# Side-chain replacements in a nanobody against a helical site on ClpS

The helical site considered here on ClpS, the bacterial ATP-dependent Clp protease adapter protein, posed a mixed chemical problem. Leucines and methionines lay among acidic and polar residues and a lysine, so a binder had to cover nonpolar surface while leaving the neighbouring charges either solvated or paired.

Target sequence: MTRKIQNQNSLDGQLSTAEKTETKSPSMYRVVLINDDYTPMDFVVWLIQTVFFKPEEEATLLMLDVHQKGRGICGIYPYDVARTKVMQVKELTQKHEHPLECIMEVET

Starting nanobody (VHH, 116 residues): QLQLVESGGGLVQAGGSMRLSCAASGSVDRYVDGWHRQAPGKQRELVAAILGGATSYDDSVKGRFTISRDNTKNTVYLQMNSLKVEDTAVYYCARFIGDGGPRWYWGQGTQVTVSS

The two are predicted to dock like this:
């Protein structure tokens, strides 16, 4: 009896294990907020505190970076964590009906 | 009425150091202090900002510039070390007050020239 699904998993597992033990660290990702002219500054500060766990003062300075420079880096994370942070931002911006965009980029 | 007065600019050799000062007069409430610069032919850019114990820096100056504040003198400083020719610009002290909508207050600027 051929176990196509299990053999496929076995091959993937083997590759993952070897690469974990002998390869360089996986890429890190920066999570970035993109400025717009409509999202309230208070909301941006609150969102940074809520999703990225920054104290109010740091969140305020980061909000100003976004406002002044067009973008601000909120944190650097492994892929899965970065993706979760982006999704959390999108959920909050949609819930509160603000156009604030959040993206992730490879940290180089 | 809030007034910001920069001092400390001038000519300095590459690799040298310089300290800018920004004396503020008027009410001292919640605000963000910052330094911006404008090089010839370029847009004004935020260099450093401070709020309470938190600081932020533009990537081009991290590790070389330090922003600090003396609350008793209502004065903000920018210590600039390891200066490069690319740091040549007019440096502006700025204060951001978010109460009642965003408001920026600007000094007149001080010239910093870094010669090689």
């Amino acid at each position: 009896m051929t176990r196509k699904i299990q053999n496929q998993n076995s091959l993937d597992g083997q590759l993952s294990t070897a690469e974990k033990t002998e390869t360089k660290s996986p890429s890190m990702y920066r999570v970035v907020l993109i400025n717009d002219d409509y999202t309230p500054m208070d909301f941006v500060v609150w969102l940074i505190q809520t999703v990225f766990f920054k104290p109010e003062e740091e969140a305020t300075l980061l909000m100003l970076d976004v406002h002044q420079k067009g973008r601000g880096i909120c944190g650097i994370y492994p892929y899965d964590v970065a993706r979760t942070k982006v999704m959390q931002v999108k959920e909050l911006t949609q819930k509160h009906e603000h156009p604030l965009e959040c993206i992730m980029e490879v940290e180089t | 009425q809030l007034q910001l007065v920069e001092s400390g600019g001038g000519l300095v050799q590459a690799g040298g150091s310089m300290r800018l000062s920004c004396a503020a007069s008027g009410s001292v409430d919640r605000y963000v202090d910052g330094w911006h610069r404008q090089a010839p032919g370029k847009q004004r850019e935020l260099v450093a900002a401070i709020l309470g114990g938190a600081t932020s820096y533009d990537d081009s100056v991290k590790g070389r510039f330090t922003i600090s504040r003396d609350n008793t003198k209502n004065t903000v400083y920018l210590q600039m070390n390891s200066l490069k020719v690319e740091d040549t610009a007019v440096y502006y002290c700025a204060r951001f007050i978010g109460d009642g909508g965003p408001r920026w207050y600007w000094g007149q600027g001080t010239q910093v020239t870094v010669s090689s």

All structures and outcomes below were predicted, and none rests on a binding measurement. Residues are numbered sequentially along each chain, not by an antibody scheme. Each design made one replacement in the parent, meaning the best design up to that point.

## D58Y

D58Y, in CDR2, was predicted to cause a large loss of binding. In the parent, D58 formed a salt bridge with target K69, whereas the tyrosine design could not be placed reliably on the target. Exchanging the carboxylate for a bulky neutral ring probably removed an important charge pair.

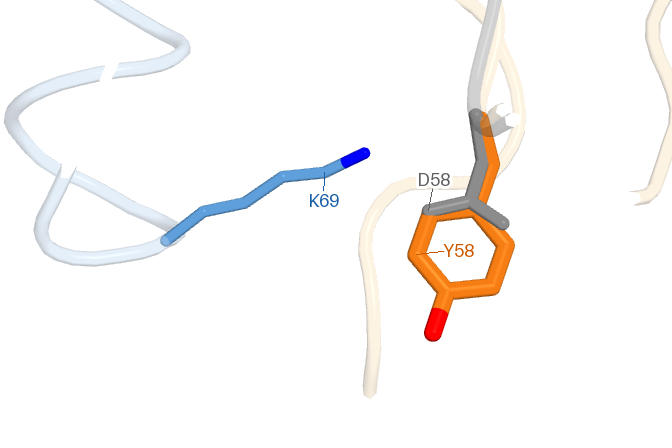
D58Y laid onto the parent's pose near target K69, with the old side chain gray, the new one orange and target residues blue. Throughout, dashed lines are the polar contacts of just the one model drawn; the description keeps to bonds found in a majority of the models.

## A54L

Against ClpS, the A54L form performed far worse than the parent in the prediction. The CDR2 alanine had rested against target E57 and E58, and leucine yielded no dependable binding arrangement. A methyl group may have fitted beside these glutamates where a larger hydrophobe could not.

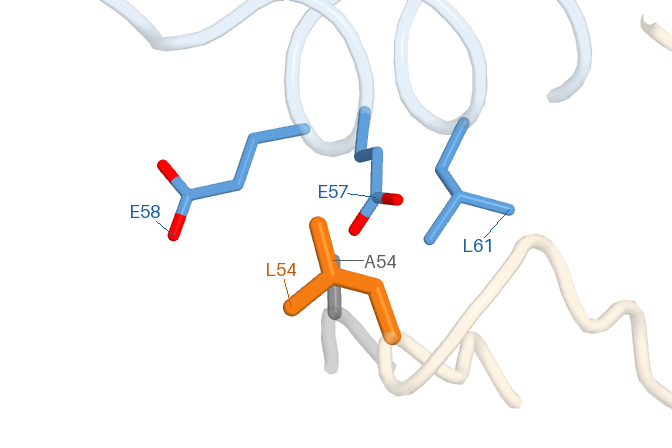
A54L with target E57, E58 and L61.

## S56L

S56L and the parent were about equivalent in predicted binding. Leucine kept this CDR2 position's contact with target L61 and reached D65, but binder A54 lost its contact with target E58. The changes may have offset each other, and serine was retained.

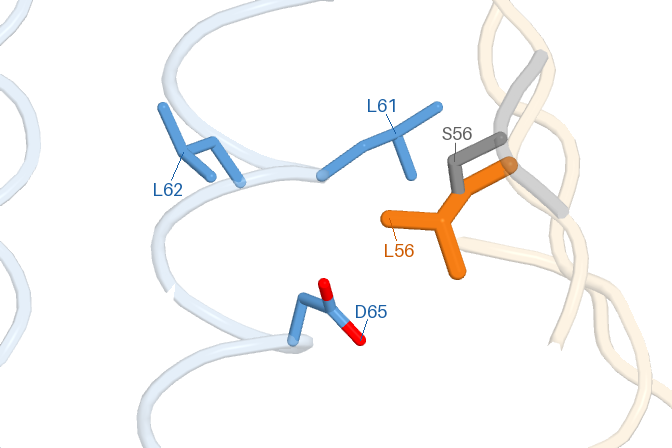
S56L with target L61, L62 and D65.

## L51F

L51F improved predicted affinity and was carried forward. At this CDR2 position, leucine and phenylalanine both lay against target E57, T60 and L61. The ring may have covered that patch more fully in this parent, although the unchanged partners did not explain the gain.

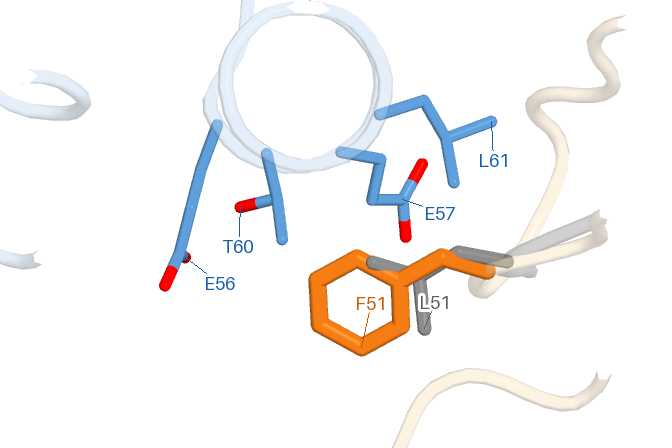
L51F with target E56, E57, T60 and L61.

## W104K

The computed verdict on W104K was a large loss. The CDR3 tryptophan had packed against target Q68, and with lysine the modelled complex became uncertain. A flexible, charged chain was presumably a poor substitute for the broad indole surface.

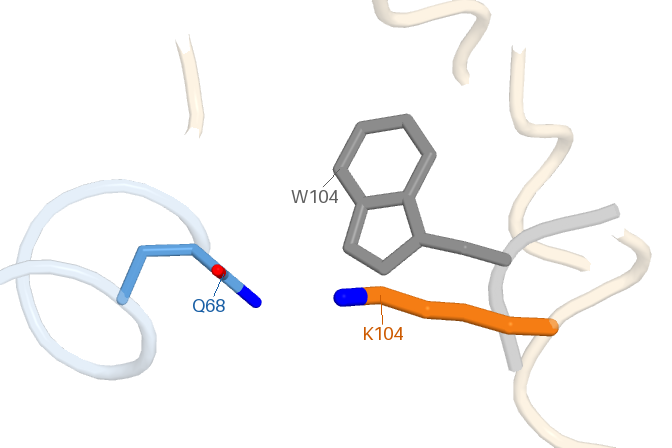
W104K with target Q68.

## D58E

The D58E form was predicted to bind far more weakly than the parent. Although the charge was conserved, the salt bridge to target K69 gave way to a marginal contact. This suggested that the pairing depended on geometry, with one extra methylene enough to misplace the carboxylate.

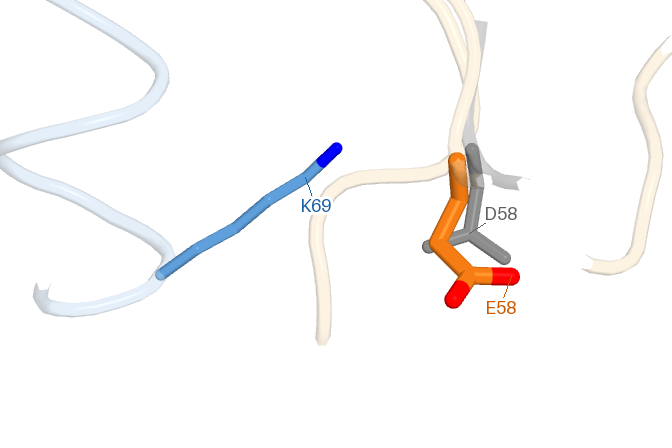
D58E with target K69.

## G53D

Compared with the parent, G53D was weaker in predicted binding. This CDR2 position hydrogen-bonded to target E57 through the backbone both before and after, so no lost contact accounted for the result. Aspartate may have been repelled by the glutamate, or may have strained a turn suited to glycine.

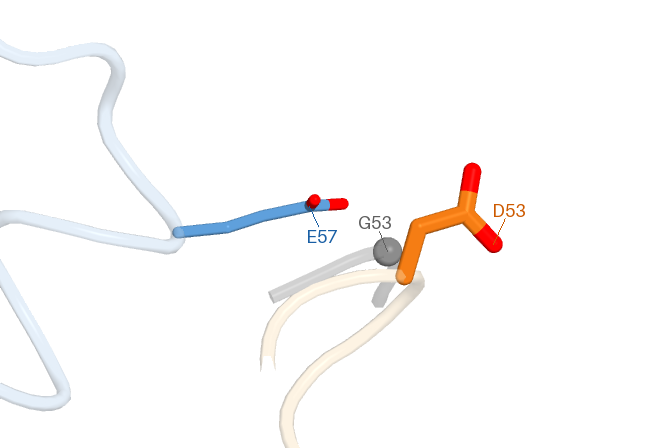
G53D with target E57.

## P102G

P102G greatly improved predicted affinity and joined L51F in the parent. Proline at this CDR3 position had packed against target M41, while glycine made no persistent contact with ClpS. The contacts therefore did not explain the gain. One possibility is that removing the rigid ring let the loop settle more favourably.

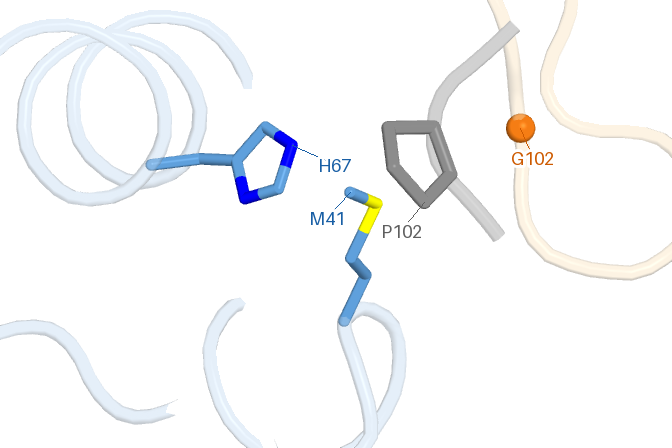
P102G with target M41 and H67.

## G101L

G101L registered as a predicted loss. The CDR3 glycine had only grazed target M41, whereas leucine lay against target Y38. Binder L46 and F96 gained contacts with target L64 and M63, respectively, but binder V32 parted from target L61. The added packing apparently did not make up for that separation or for reduced loop flexibility.

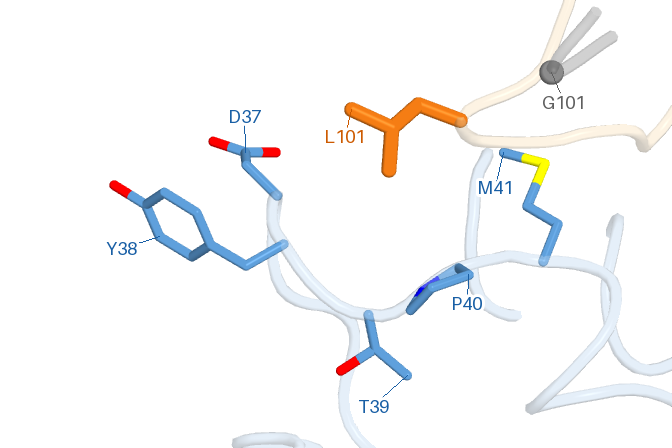
G101L with target D37, Y38, T39, P40 and M41.

## S56L in the L51F+P102G parent

In this background, the S56L form performed worse than the parent in the model. Leucine again added target D65 to the contact with L61. Elsewhere, the backbone hydrogen bonds from binder L46 to target K69 and from binder G53 to target E57 disappeared, as did the packing of binder W104 against target Q68. A previously tolerated side chain now seemed to shift how the nanobody sat.

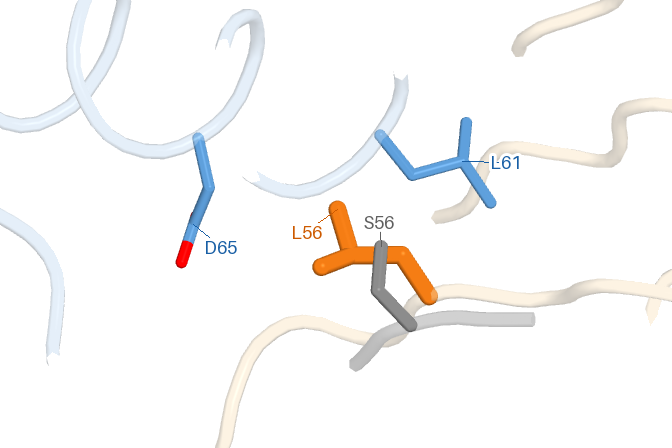
S56L with target L61 and D65.

## A49L

Relative to the parent, A49L was predicted to bind more weakly. Leucine turned this CDR2 position's glancing contact with target L61 into full packing. However, framework residue L46 exchanged its backbone hydrogen bond to target K69 for a packing contact, which may have cost more than the new nonpolar burial returned.

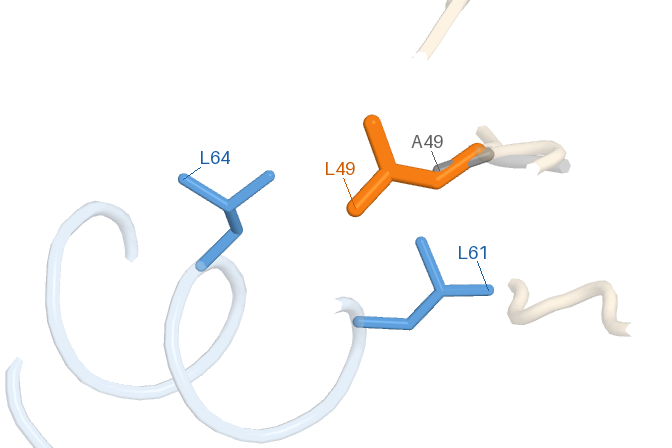
A49L with target L61 and L64.

## S56T

S56T weakened predicted affinity. Threonine preserved the contact with target L61 and both packed against and hydrogen-bonded to D65, while binder F96 reached target M63. Yet binder G53 lost its backbone bond to target E57, and binder W104 lost its packing against target Q68. Even one added methyl group appeared to disturb distant contacts.

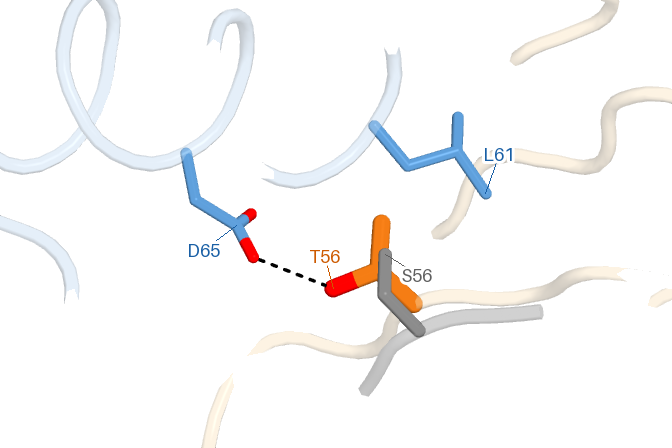
S56T with target L61 and D65.

## D58E in the L51F+P102G parent

Assessed in this parent, D58E gave a predicted loss. Glutamate again made only a faint contact with target K69 in place of the salt bridge, and binder L46 lost its backbone bond to the same lysine. The shorter acid was thus favoured in both backgrounds.

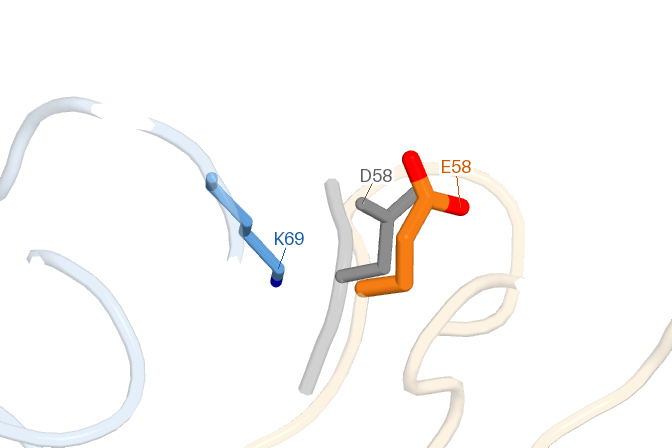
D58E with target K69.

## S56Y

Against the target, the S56Y form was predicted to fare far worse than the parent. Tyrosine kept the contact with target L61 and added packing and a hydrogen bond to D65, and binder F96 gained target M63. Binder V32 and W104 lost their packing against target L61 and Q68, respectively, and binder L46 lost its backbone bond to target K69. As with leucine and threonine, reaching D65 seemed to come at the expense of other contacts.

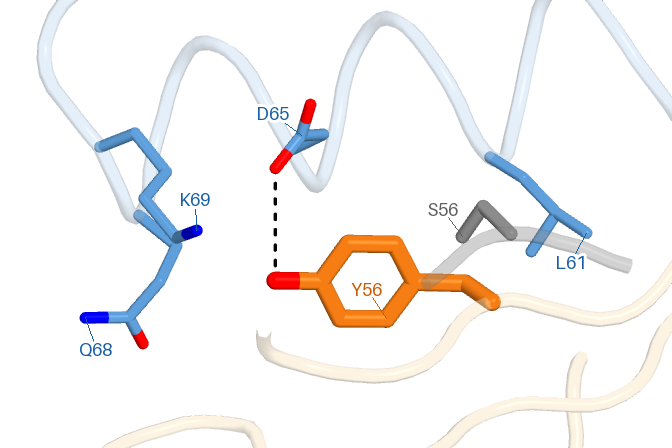
S56Y with target L61, D65, Q68 and K69.

## G98L

G98L was stronger than the parent in predicted binding and was carried forward. The CDR3 glycine had no stable partner, whereas leucine packed against target T60. Binder L46 also gained contact with target L64, binder F96 reached target H67, and binder W104 formed a hydrogen bond to target Q68. Leucine probably filled unused space beside the threonine, adding buried surface without displacing existing contacts.

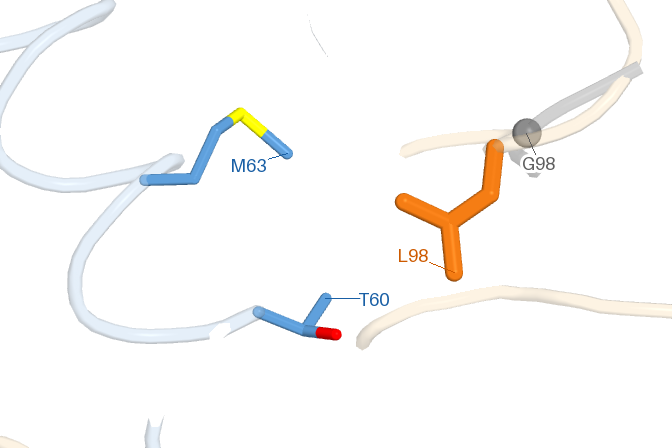
G98L with target T60 and M63.

## F51S

F51S lowered predicted affinity. Serine still touched target E57 and L61 but no longer T60, which binder V32 and F96 now contacted. The backbone bond of binder L46 moved from target K69 to Q68, and its packing against L64 vanished, along with the bond from binder G53 to target E57. The interface appeared to rearrange around the gap left by a small polar residue.

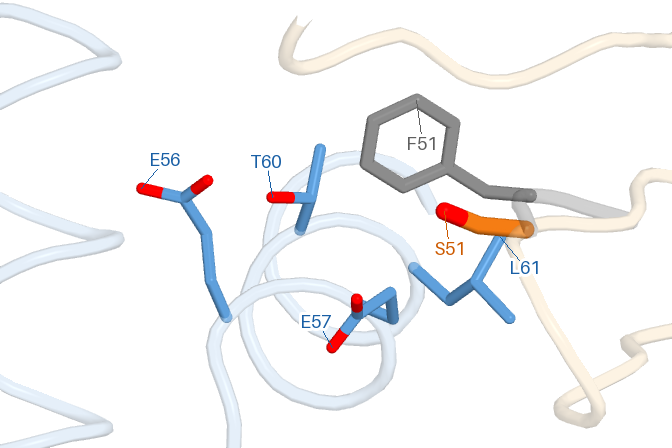
F51S with target E56, E57, T60 and L61.

## F51L

The computed verdict on F51L was neutral, and phenylalanine was kept. The restored leucine contacted the same target residues, E57, T60 and L61. The ring's earlier advantage therefore seemed to depend on background, perhaps mattering less once binder L98 also covered target T60.

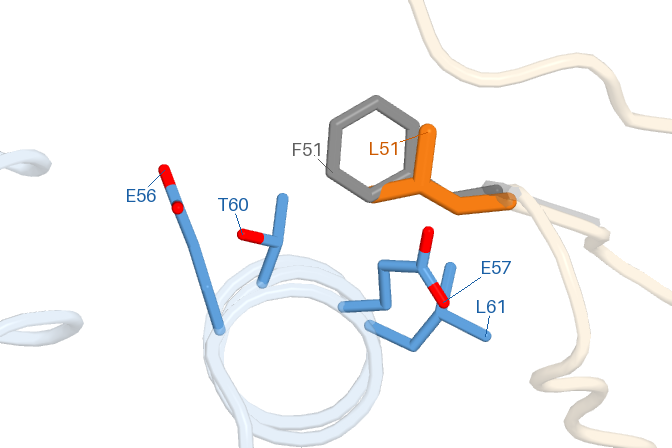
F51L with target E56, E57, T60 and L61.

## L51F+G98L+P102G

The best design overall carried L51F+G98L+P102G. It was predicted to bind far better than the starting nanobody, and its interface was modelled with confidence.

Final sequence: QLQLVESGGGLVQAGGSMRLSCAASGSVDRYVDGWHRQAPGKQRELVAAIFGGATSYDDSVKGRFTISRDNTKNTVYLQMNSLKVEDTAVYYCARFILDGGGRWYWGQGTQVTVSS

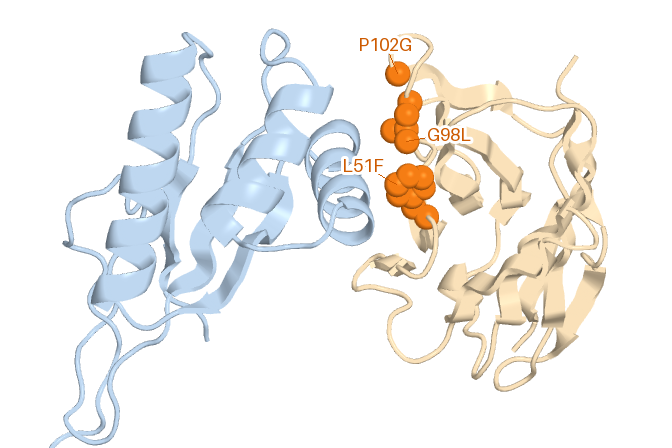
The final complex, with ClpS pale blue, the nanobody pale orange and the side chains that differ from the start as orange spheres.

## What the predictions favoured at this site

The predictions favoured a nonpolar centre, with binder V32, F51, F96 and L98 together covering target M41, T60, L61, L64 and H67. Binder position 51 was best served by a large hydrophobe, either phenylalanine or leucine in the final background. In CDR3, leucine was preferred at 98, glycine at 101 and 102, and tryptophan at 104, where it met target L64 and Q68.

Polar contacts surrounded this centre. Binder D58 paired with target K69, and neither glutamate nor tyrosine could stand in for it. Binder L46 and G53 made backbone hydrogen bonds to target K69 and E57, respectively. Binder R30 formed a salt bridge with target E56, although, like V32, L46 and F96, it was never varied.

The predictions argued against added bulk at binder positions 49, 54 and 56, an acid at 53 and lysine at 104. Larger side chains often gained a local contact while established ones were lost elsewhere. The favoured binder kept those CDR2 positions small and added hydrophobic surface only where the existing packing, backbone hydrogen bonds and aspartate salt bridge stayed intact.